# Mutational analysis of a nanobody designed against a DUF1493 protein

The target was a DUF1493 domain-containing protein from Burkholderiaceae.

Target sequence: MDKLWPEVEAFVRKEAGVSARKLITPLTSLEDDLDITGDDAGEFMVRFFEHFRIEVGDYDFNRYFLTEGSGVALLFTMFSKKRRESLKRVPLTVGMLVNAVRLKRWDSSQIELLHDT

Starting nanobody, numbered sequentially along the chain: QVQLVEYGGGSVQAGGYLRLSCVASGSSLSLYQVGWYRQAPGKERELVASILSSGATAYADSVKGRFTISRDNAKNTVYLQMNSLKPEDTAVYYCAADTRRKDSDAYWGQGTQVTVSS

Backbone model:
Amino acid sequence: MDKLWPEVEAFVRKEAGVSARKLITPLTSLEDDLDITGDDAGEFMVRFFEHFRIEVGDYDFNRYFLTEGSGVALLFTMFSKKRRESLKRVPLTVGMLVNAVRLKRWDSSQIELLHDT
Amino acid sequence: QVQLVEYGGGSVQAGGYLRLSCVASGSSLSLYQVGWYRQAPGKERELVASILSSGATAYADSVKGRFTISRDNAKNTVYLQMNSLKPEDTAVYYCAADTRRKDSDAYWGQGTQVTVSS
């Protein structure tokens, strides 16, 4: 965690355009706090896996991010029961990214369980 | 706008303990996330512990089980309890706070020195 944190933090700041003056912590959520959604989330994760050479493993985009960031599609989902169920995505935090780098493989149960506090 | 001041630094022998305080003025910290950072001579500043407005916490691996971050909103203060101190913990400790929004800039204190002698 300690040696990997600066590398992952720097990656997140660069790829998400986050100011050097903003705090990023292991609890920072990619979607909720950094506005990484839709196609941007897909591209972010592809670059993340490539940069850190992480095996994709059981990574499932739909577990962590809302499907299609399209404004029209998003509006339709806001009026349905599916919208409520899809909004119960597991938050993907920067701490989970660090866990993935440490493991060199996306193993969702280990990544989500190993996140301290 | 919030202003942060750190208190509680000092010298202690290895195995000892210290409690740092981050006291805020100008605004309530209740809506802020707060982090404790440290910088040893010749090293980059590193995150030590963080606490969200919700009370959720996270720690650097090097301090897990030894340090505890907490908040007391009535006193507008965030604490860092440091137990089982090691010489490697010697650094200037800073608190920083922001509102978690992507465009939010952090406020920083001036820092307090912690020295752990063997």
């Amino acid at each position: 965690m300690d040696k990997l944190w600066p590398e992952v933090e720097a990656f997140v700041r660069k790829e998400a355009g986050v100011s050097a003056r903003k705090l990023i912590t292991p609890l920072t959520s990619l979607e909720d706090d950094l506005d990484i959604t839709g196609d941007d989330a897909g591209e972010f994760m592809v670059r993340f896996f490539e940069h850190f050479r992480i095996e994709v493993g059981d990574y499932d985009f739909n577990r962590y991010f809302l499907t299609e960031g399209s404004g029209v599609a998003l509006l339709f989902t806001m009026f349905s029961k599916k919208r409520r169920e899809s909004l119960k995505r597991v938050p993907l935090t920067v701490g989970m990214l660090v866990n993935a780098v440490r493991l060199k493989r996306w193993d969702s149960s280990q990544i989500e369980l190993l996140h301290d506090t | 706008q919030v202003q942060l001041v750190e208190y509680g630094g000092g010298s202690v022998q290895a195995g000892g303990y210290l409690r740092l305080s981050c006291v805020a003025s100008g605004s309530s910290l209740s809506l802020y996330q707060v982090g404790w950072y440290r910088q040893a001579p010749g090293k980059e500043r590193e995150l030590v512990a963080s606490i969200l407005s919700s009370g959720a916490t996270a720690y650097a691996d090097s301090v897990k089980g030894r340090f505890t971050i907490s908040r007391d909103n009535a006193k507008n203060t965030v604490y860092l309890q440091m137990n089982s101190l090691k010489p490697e913990d010697t650094a200037v400790y800073y608190c920083a706070a922001d509102t978690r929004r992507k465009d939010s800039d952090a406020y920083w204190g001036q820092g307090t020195q912690v020295t752990v002698s063997s």

All structures and binding effects were computed by a model, and none was measured experimentally.

Variant 1. T57A was predicted to improve binding. In the binder's CDR2, T57 had grazed target L27, D116 and T117, and alanine kept only the marginal contacts with L27 and T117. No new interaction explained the gain, although a small side chain may fit more easily at this edge of the interface. The variant became the baseline.

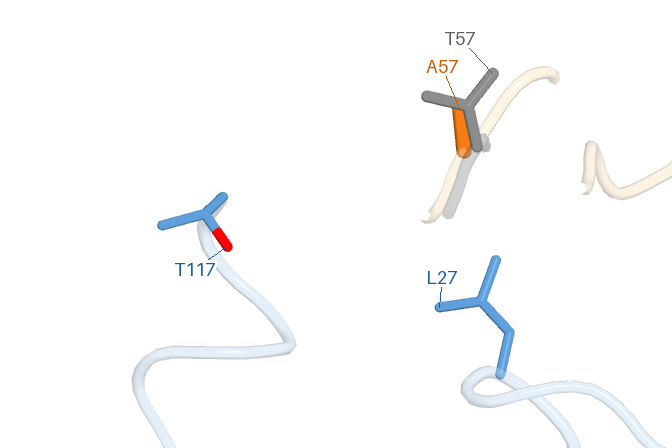
T57A beside target L27 and T117, with the old side chain in gray, the new one in orange and target residues in blue. Here and below, any dashes link polar atoms that lie close in one sampled model; the text follows the consensus of the predictions, so the two can differ.

Variant 2. Relative to the baseline, the A96D variant was predicted to bind far more weakly. A96, at the base of CDR3, had packed against target L23, whereas the aspartate variant could not be placed reliably on the target. Pressing a carboxylate against leucine would cost it water without supplying a polar partner, a plausible reason for the loss. A96 was retained.

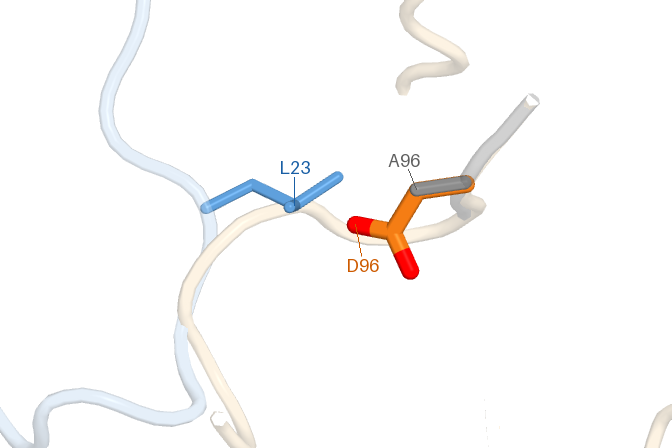
A96D near target L23, superimposed on the baseline pose.

Variant 3. The computed effect of S54T/D105E was a stronger interaction with the target. CDR2 position 54 made no persistent target contact as either serine or threonine. In CDR3, E105 preserved the packing and salt bridge that D105 had made with target R21, and the neighboring binder residue S104 gained a hydrogen bond to target K22. The longer glutamate may have let the loop settle more favorably while still reaching the arginine, but the mutations were not separated. Both were carried forward.

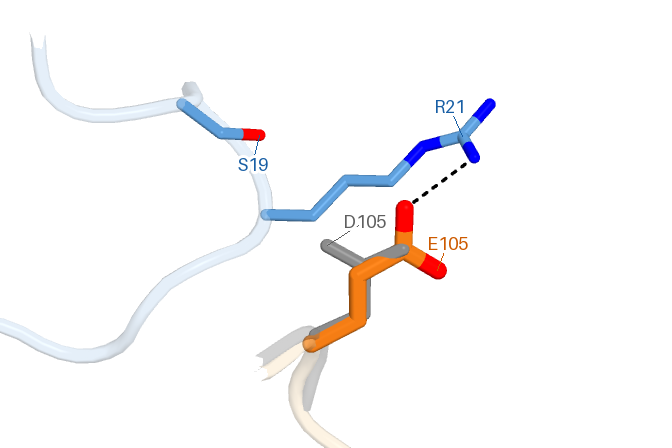
D105E beside target S19 and R21.

Variant 4. With A57M, the complex was expected to form much less readily. Methionine only brushed target L27, as alanine had, so its larger nonpolar surface added no useful packing. Elsewhere, the binder's framework residues D61 and S62 lost hydrogen bonds to target M1 and D2, suggesting a shift in how the binder sat. Alanine, the smallest residue examined at position 57, was thus the most favorable and was kept.

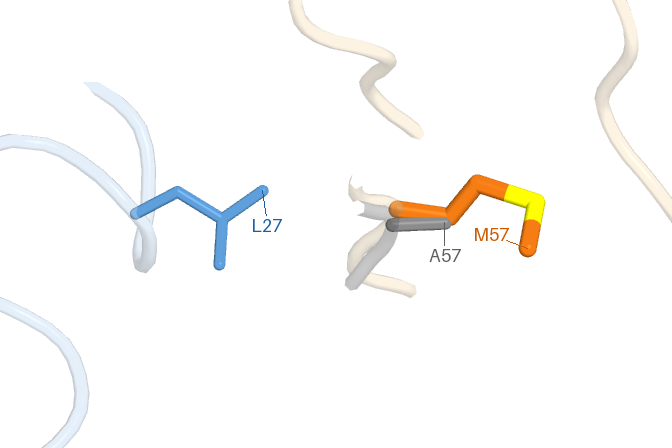
A57M beside target L27.

Variant 5. In the A56R/R101S variant, modelled binding was far weaker than in the baseline. R56 in CDR2 packed against target L27, which alanine had scarcely reached, and S101 in CDR3 kept the backbone hydrogen bond that R101 had made to target K22. Binder E46 also no longer lay near the like-charged target D2. These changes appeared harmless or helpful and did not account for the result. Neither mutation was adopted.

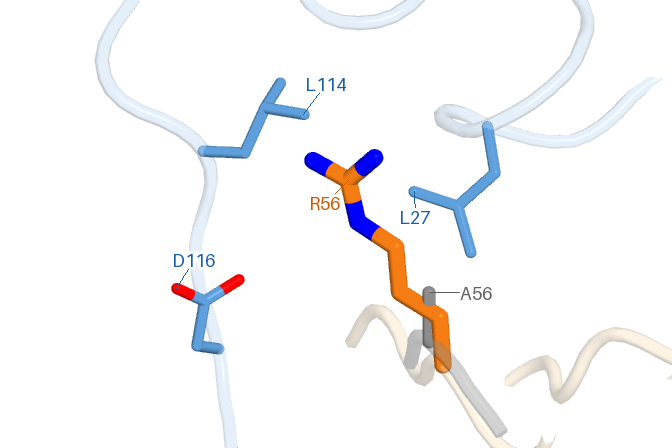
A56R with target L27, L114 and D116.

Variant 6. Introducing D98P/R101K was predicted to weaken binding severely. D98 had been a hub of CDR3, forming a salt bridge with target K22, hydrogen bonding to the backbone of target L23 and packing against that leucine. Binder R101 had bonded to target K22 through its backbone. The variant had no dependable bound pose. Proline removes the charge and constrains the loop, making D98P a plausible cause, but a contribution from the more conservative R101K could not be excluded. The baseline stood.

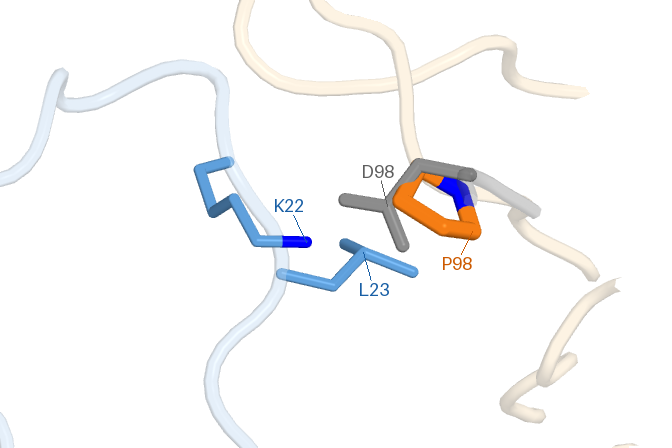
D98P near target K22 and L23, superimposed on the baseline pose.

Variant 7. S50Y was predicted to be far worse for binding. The small S50 side chain in CDR2 had rested against target T25, and with tyrosine the model found no convincing arrangement of the complex. The proteins probably approached too closely here to admit an aromatic ring. Serine was retained.

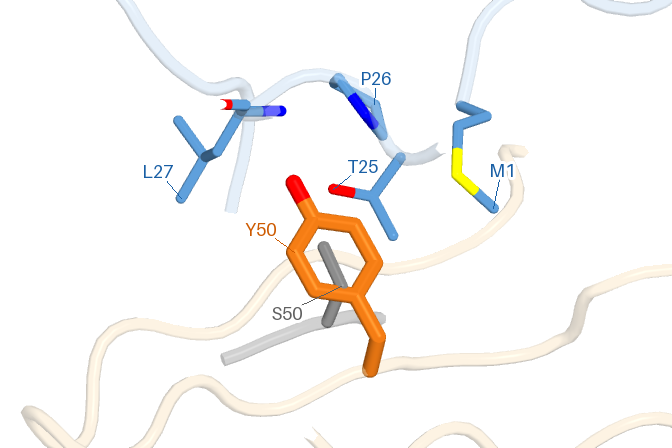
S50Y with target M1, T25, P26 and L27.

Variant 8. Compared with the baseline, A96G/R100Q had lower predicted affinity. Without the alanine methyl group, binder position 96 made only faint contact with target L23. Binder Q100 hydrogen bonded to target D33 in place of the packing and salt bridge provided by R100. It also made a backbone hydrogen bond to target K22, while binder T99 lost its own. Reduced nonpolar packing and loss of the charge pair were both reasonable explanations and could not be distinguished. The variant was discarded.

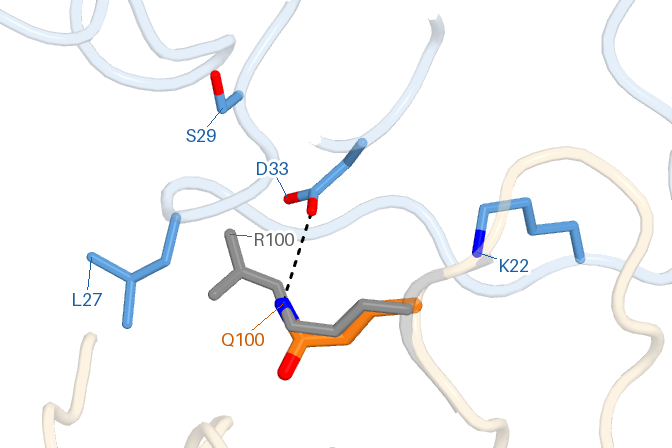
R100Q with target K22, L27, S29 and D33.

Variant 9. On its own, A56R left the predicted interaction essentially unchanged. Where binder A56 had only skimmed target L27, arginine packed against it and formed a hydrogen bond to target H115. These contacts may have been offset by the cost of ordering a long, flexible side chain. The result also suggested that the loss in variant 5 arose from R101S, alone or in combination with A56R, even though that residue had bonded to the target through its backbone. The baseline was not replaced.

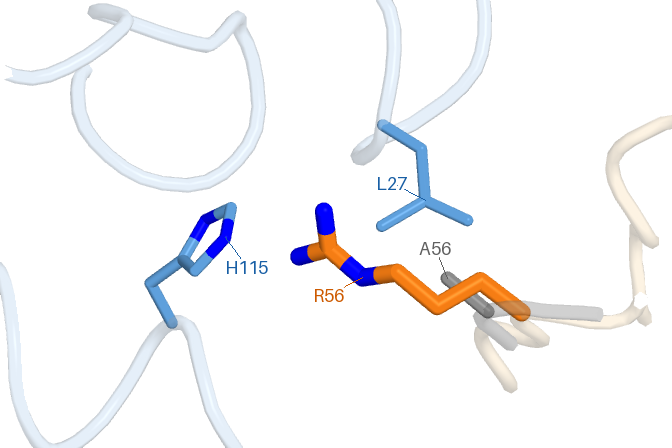
A56R beside target L27 and H115.

Variant 10. With S50P/R100V/S104R, complex formation was computed to be much less favorable. In the baseline, binder S50 had packed against target T25, R100 had paired with target D33, and S104 had hydrogen bonded to target K22. No credible pose emerged for the variant. Proline could distort the strand leading into CDR2, valine cannot form a salt bridge, and arginine at position 104 would bring positive charge toward target R21 and K22. Any of these could have contributed, and none of the mutations was kept.

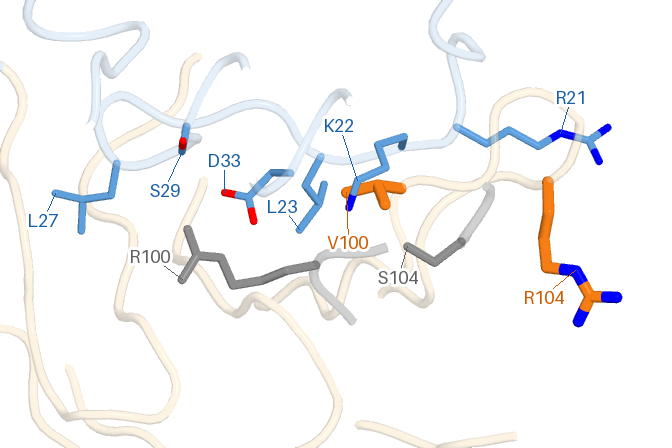
R100V and S104R near target R21, K22, L23 and D33, superimposed on the baseline pose.

Variant 11. In the A106K variant, predicted binding fell far below that of the baseline. A106, near the end of CDR3, had formed a backbone-to-backbone hydrogen bond with target R21 and packed against target L23. With lysine, the binding mode became uncertain. Such close backbone pairing probably left little room for a long side chain, and the added charge would be poorly suited to the nearby leucine and basic residues. Alanine was retained.

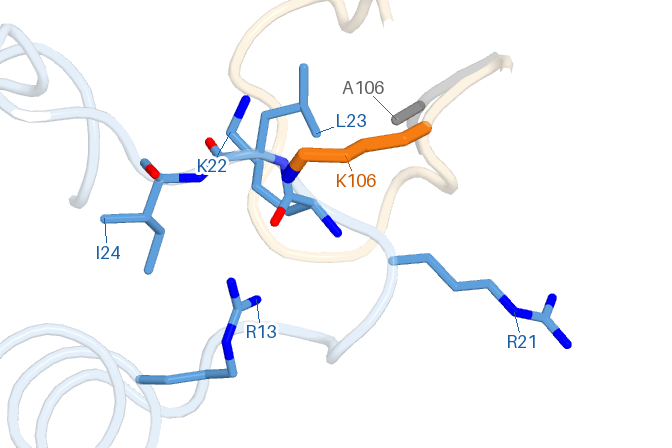
A106K near target R21, K22, L23 and I24, superimposed on the baseline pose.

Variant 12. Introducing A56S/E105D was expected to reduce binding sharply. Binder S56 stayed at the fringe of target L27, like alanine, and binder D105 kept the packing and salt bridge with target R21. However, the hydrogen bonds from binder S104 to target K22 and from binder D61 to the backbone of target M1 disappeared. The S104 bond had arrived with glutamate in variant 3 and now left with it, consistent with side-chain length at position 105 influencing the loop. An effect of A56S remained possible. Both mutations were rejected.

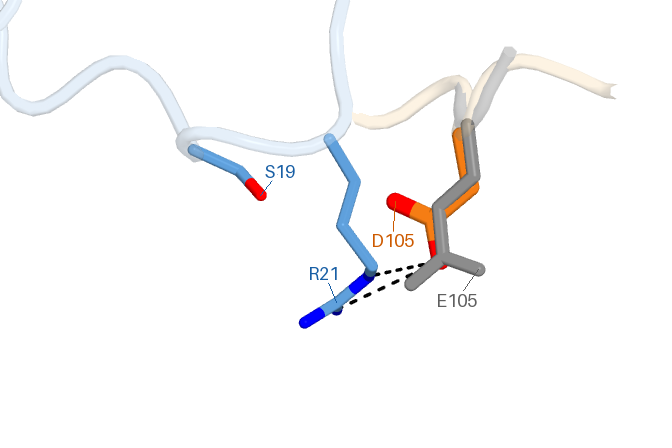
E105D beside target S19 and R21.

Variant 13. The prediction for S50H/A56M/A58M was a large loss of binding. In CDR2, S50 had packed against target T25, A58 had packed against target P26 and L27, and A56 had lightly touched target L27. With all three enlarged, the complex could not be modelled with confidence. Because position 56 had tolerated arginine, crowding at position 50 or 58 was the likelier explanation, in line with the S50Y result. The baseline was unchanged.

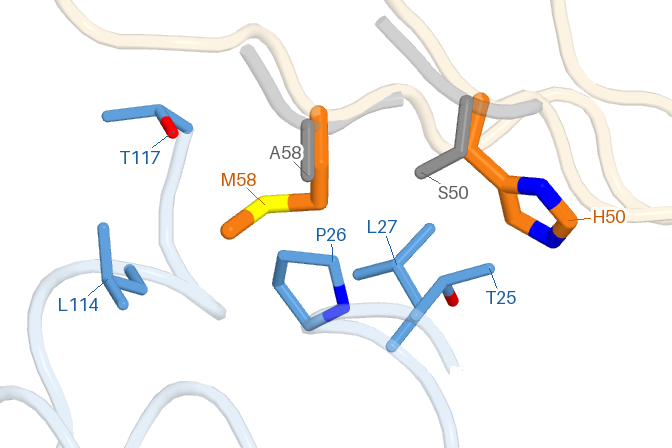
A58M and S50H with target T25, P26, L27, L114 and T117.

Variant 14. Against the baseline, the R100Y/K102L variant was computed to bind much more weakly. Binder R100 had packed against and formed a salt bridge with target D33, while binder K102 had hydrogen bonded to the backbone of target A16 and packed against target L34. The variant yielded no well-defined complex. Together the mutations stripped positive charge from a part of CDR3 facing an acidic stretch of the target, which added hydrophobic surface apparently could not replace. Their separate effects were unresolved, and neither was adopted.

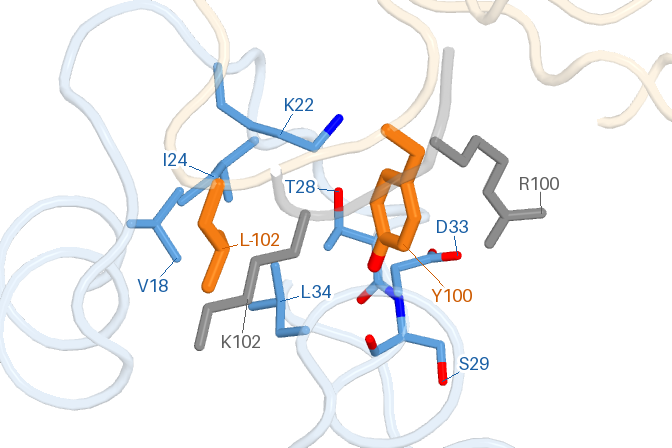
R100Y and K102L near target V18, K22, D33 and L34, superimposed on the baseline pose.

Variant 15. S104D weakened the modelled interaction. Aspartate might seem a natural partner for target K22, but it made only glancing contact where binder S104 had formed a hydrogen bond. Binder D61 also lost its packing and hydrogen bond with target M1, and binder E46 moved away from target D2. A carboxylate next to binder E105 may have been unable to adopt the geometry available to the serine hydroxyl. S104 was retained.

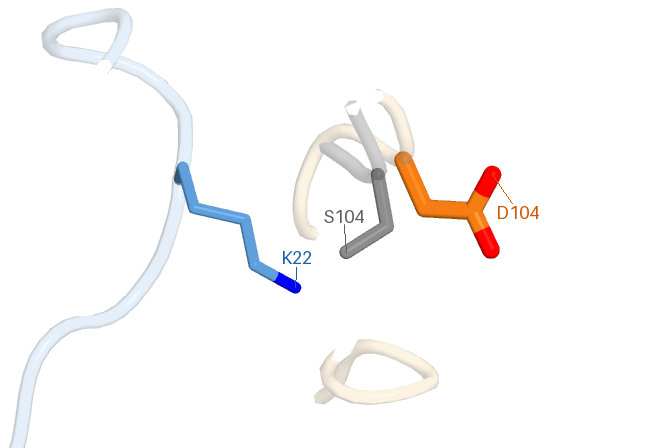
S104D beside target K22.

Variant 16. With Q33V/A56R/T99R, the complex was predicted to form more readily. In CDR1, valine gave up the hydrogen bond from Q33 to the backbone of target L23 and only grazed target L23 and T25. Binder R56 packed against target L27, and binder R99 preserved the backbone hydrogen bond from T99 to target K22. Further along CDR3, K102 gained packing against target D35, and E105 gained packing and a hydrogen bond with target S19. Binder S62 lost its hydrogen bonds to target D2, and binder E46 moved away from that like charge. Better seating of CDR3 may have outweighed the lost bonds. A56R had been neutral alone, but no individual mutation could be credited. All three entered the baseline.

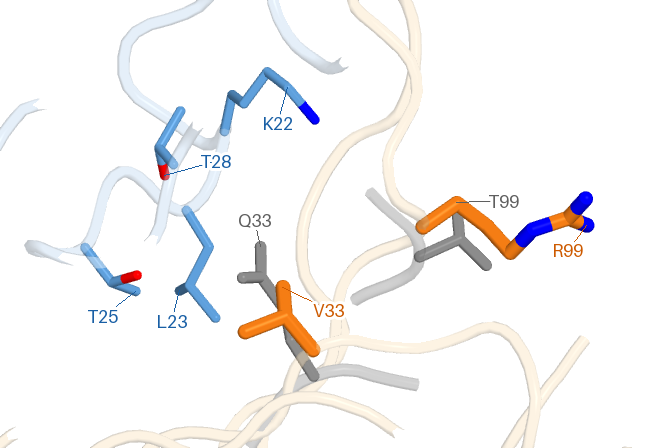
Q33V and T99R with target K22, L23, T25 and T28.

Variant 17. In the V33Q/E105F variant, predicted affinity was far lower than in the baseline. The restored binder Q33 only brushed target L23, T25 and T28 and did not recover its earlier hydrogen bond. Binder F105 still packed against target S19 and R21 but lacked glutamate's hydrogen bond to the former and salt bridge to the latter. Binder R100 lost packing with target D33, and binder K102 lost contacts with target A16 and V18, although binder S62 regained its bonds to target D2. Removing the acidic side chain may have loosened CDR3, though the reversion could also have mattered. The variant was discarded.

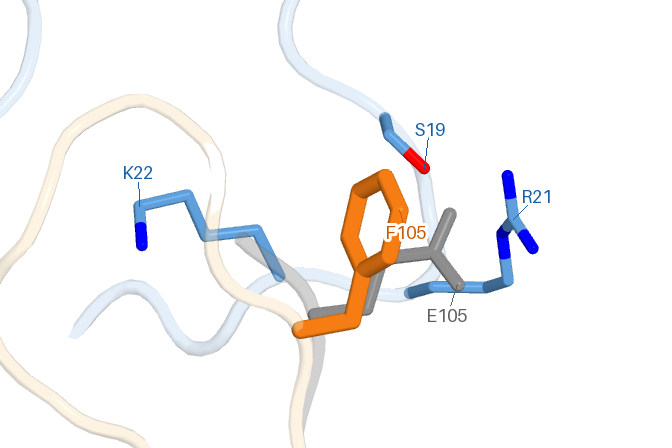
E105F beside target S19, R21 and K22.

The best design was variant 16, which carried Q33V/S54T/A56R/T57A/T99R/D105E relative to the starting nanobody. It was predicted to bind far better than the start, with moderate confidence in the modelled interface.

Final sequence: QVQLVEYGGGSVQAGGYLRLSCVASGSSLSLYVVGWYRQAPGKERELVASILSTGRAAYADSVKGRFTISRDNAKNTVYLQMNSLKPEDTAVYYCAADRRRKDSEAYWGQGTQVTVSS

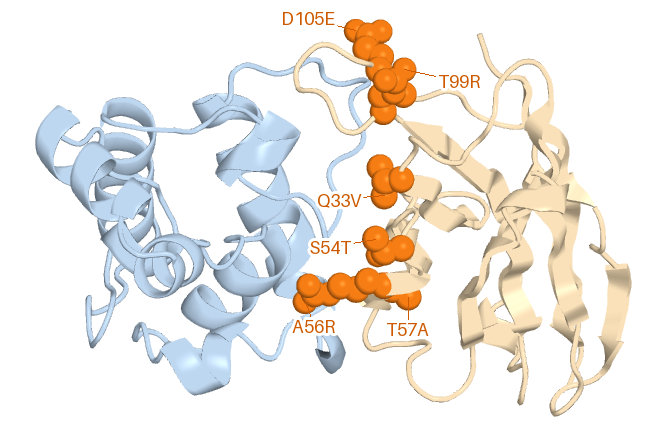
The final complex, with the target in pale blue, the binder in pale orange and side chains that differ from the start as orange spheres.

Overall, the predictions favored a binder that fitted closely around the target loop from R21 to L27. Target L23 was surrounded by binder Y37, A96, D98, A106 and W108, while target T25, P26 and L27 were covered by binder L47, S50, L52, R56 and A58. Small side chains were preferred at binder positions 50, 57, 96 and 106, and probably 58, whereas position 56 accepted arginine.

The favored CDR3 matched the target's charges. Binder D98 paired with target K22, E105 with target R21 and R100 with target D33, while binder K102 lay against target L34 and D35. Serine was preferred to aspartate at position 104, and R101 appeared worth preserving. Framework hydrogen bonds to target M1 and D2 seemed less important, since the best design lacked them. The predictions argued against adding bulk at the close-fitting positions, placing new charges against target L23, or exchanging the charged CDR3 residues for nonpolar ones.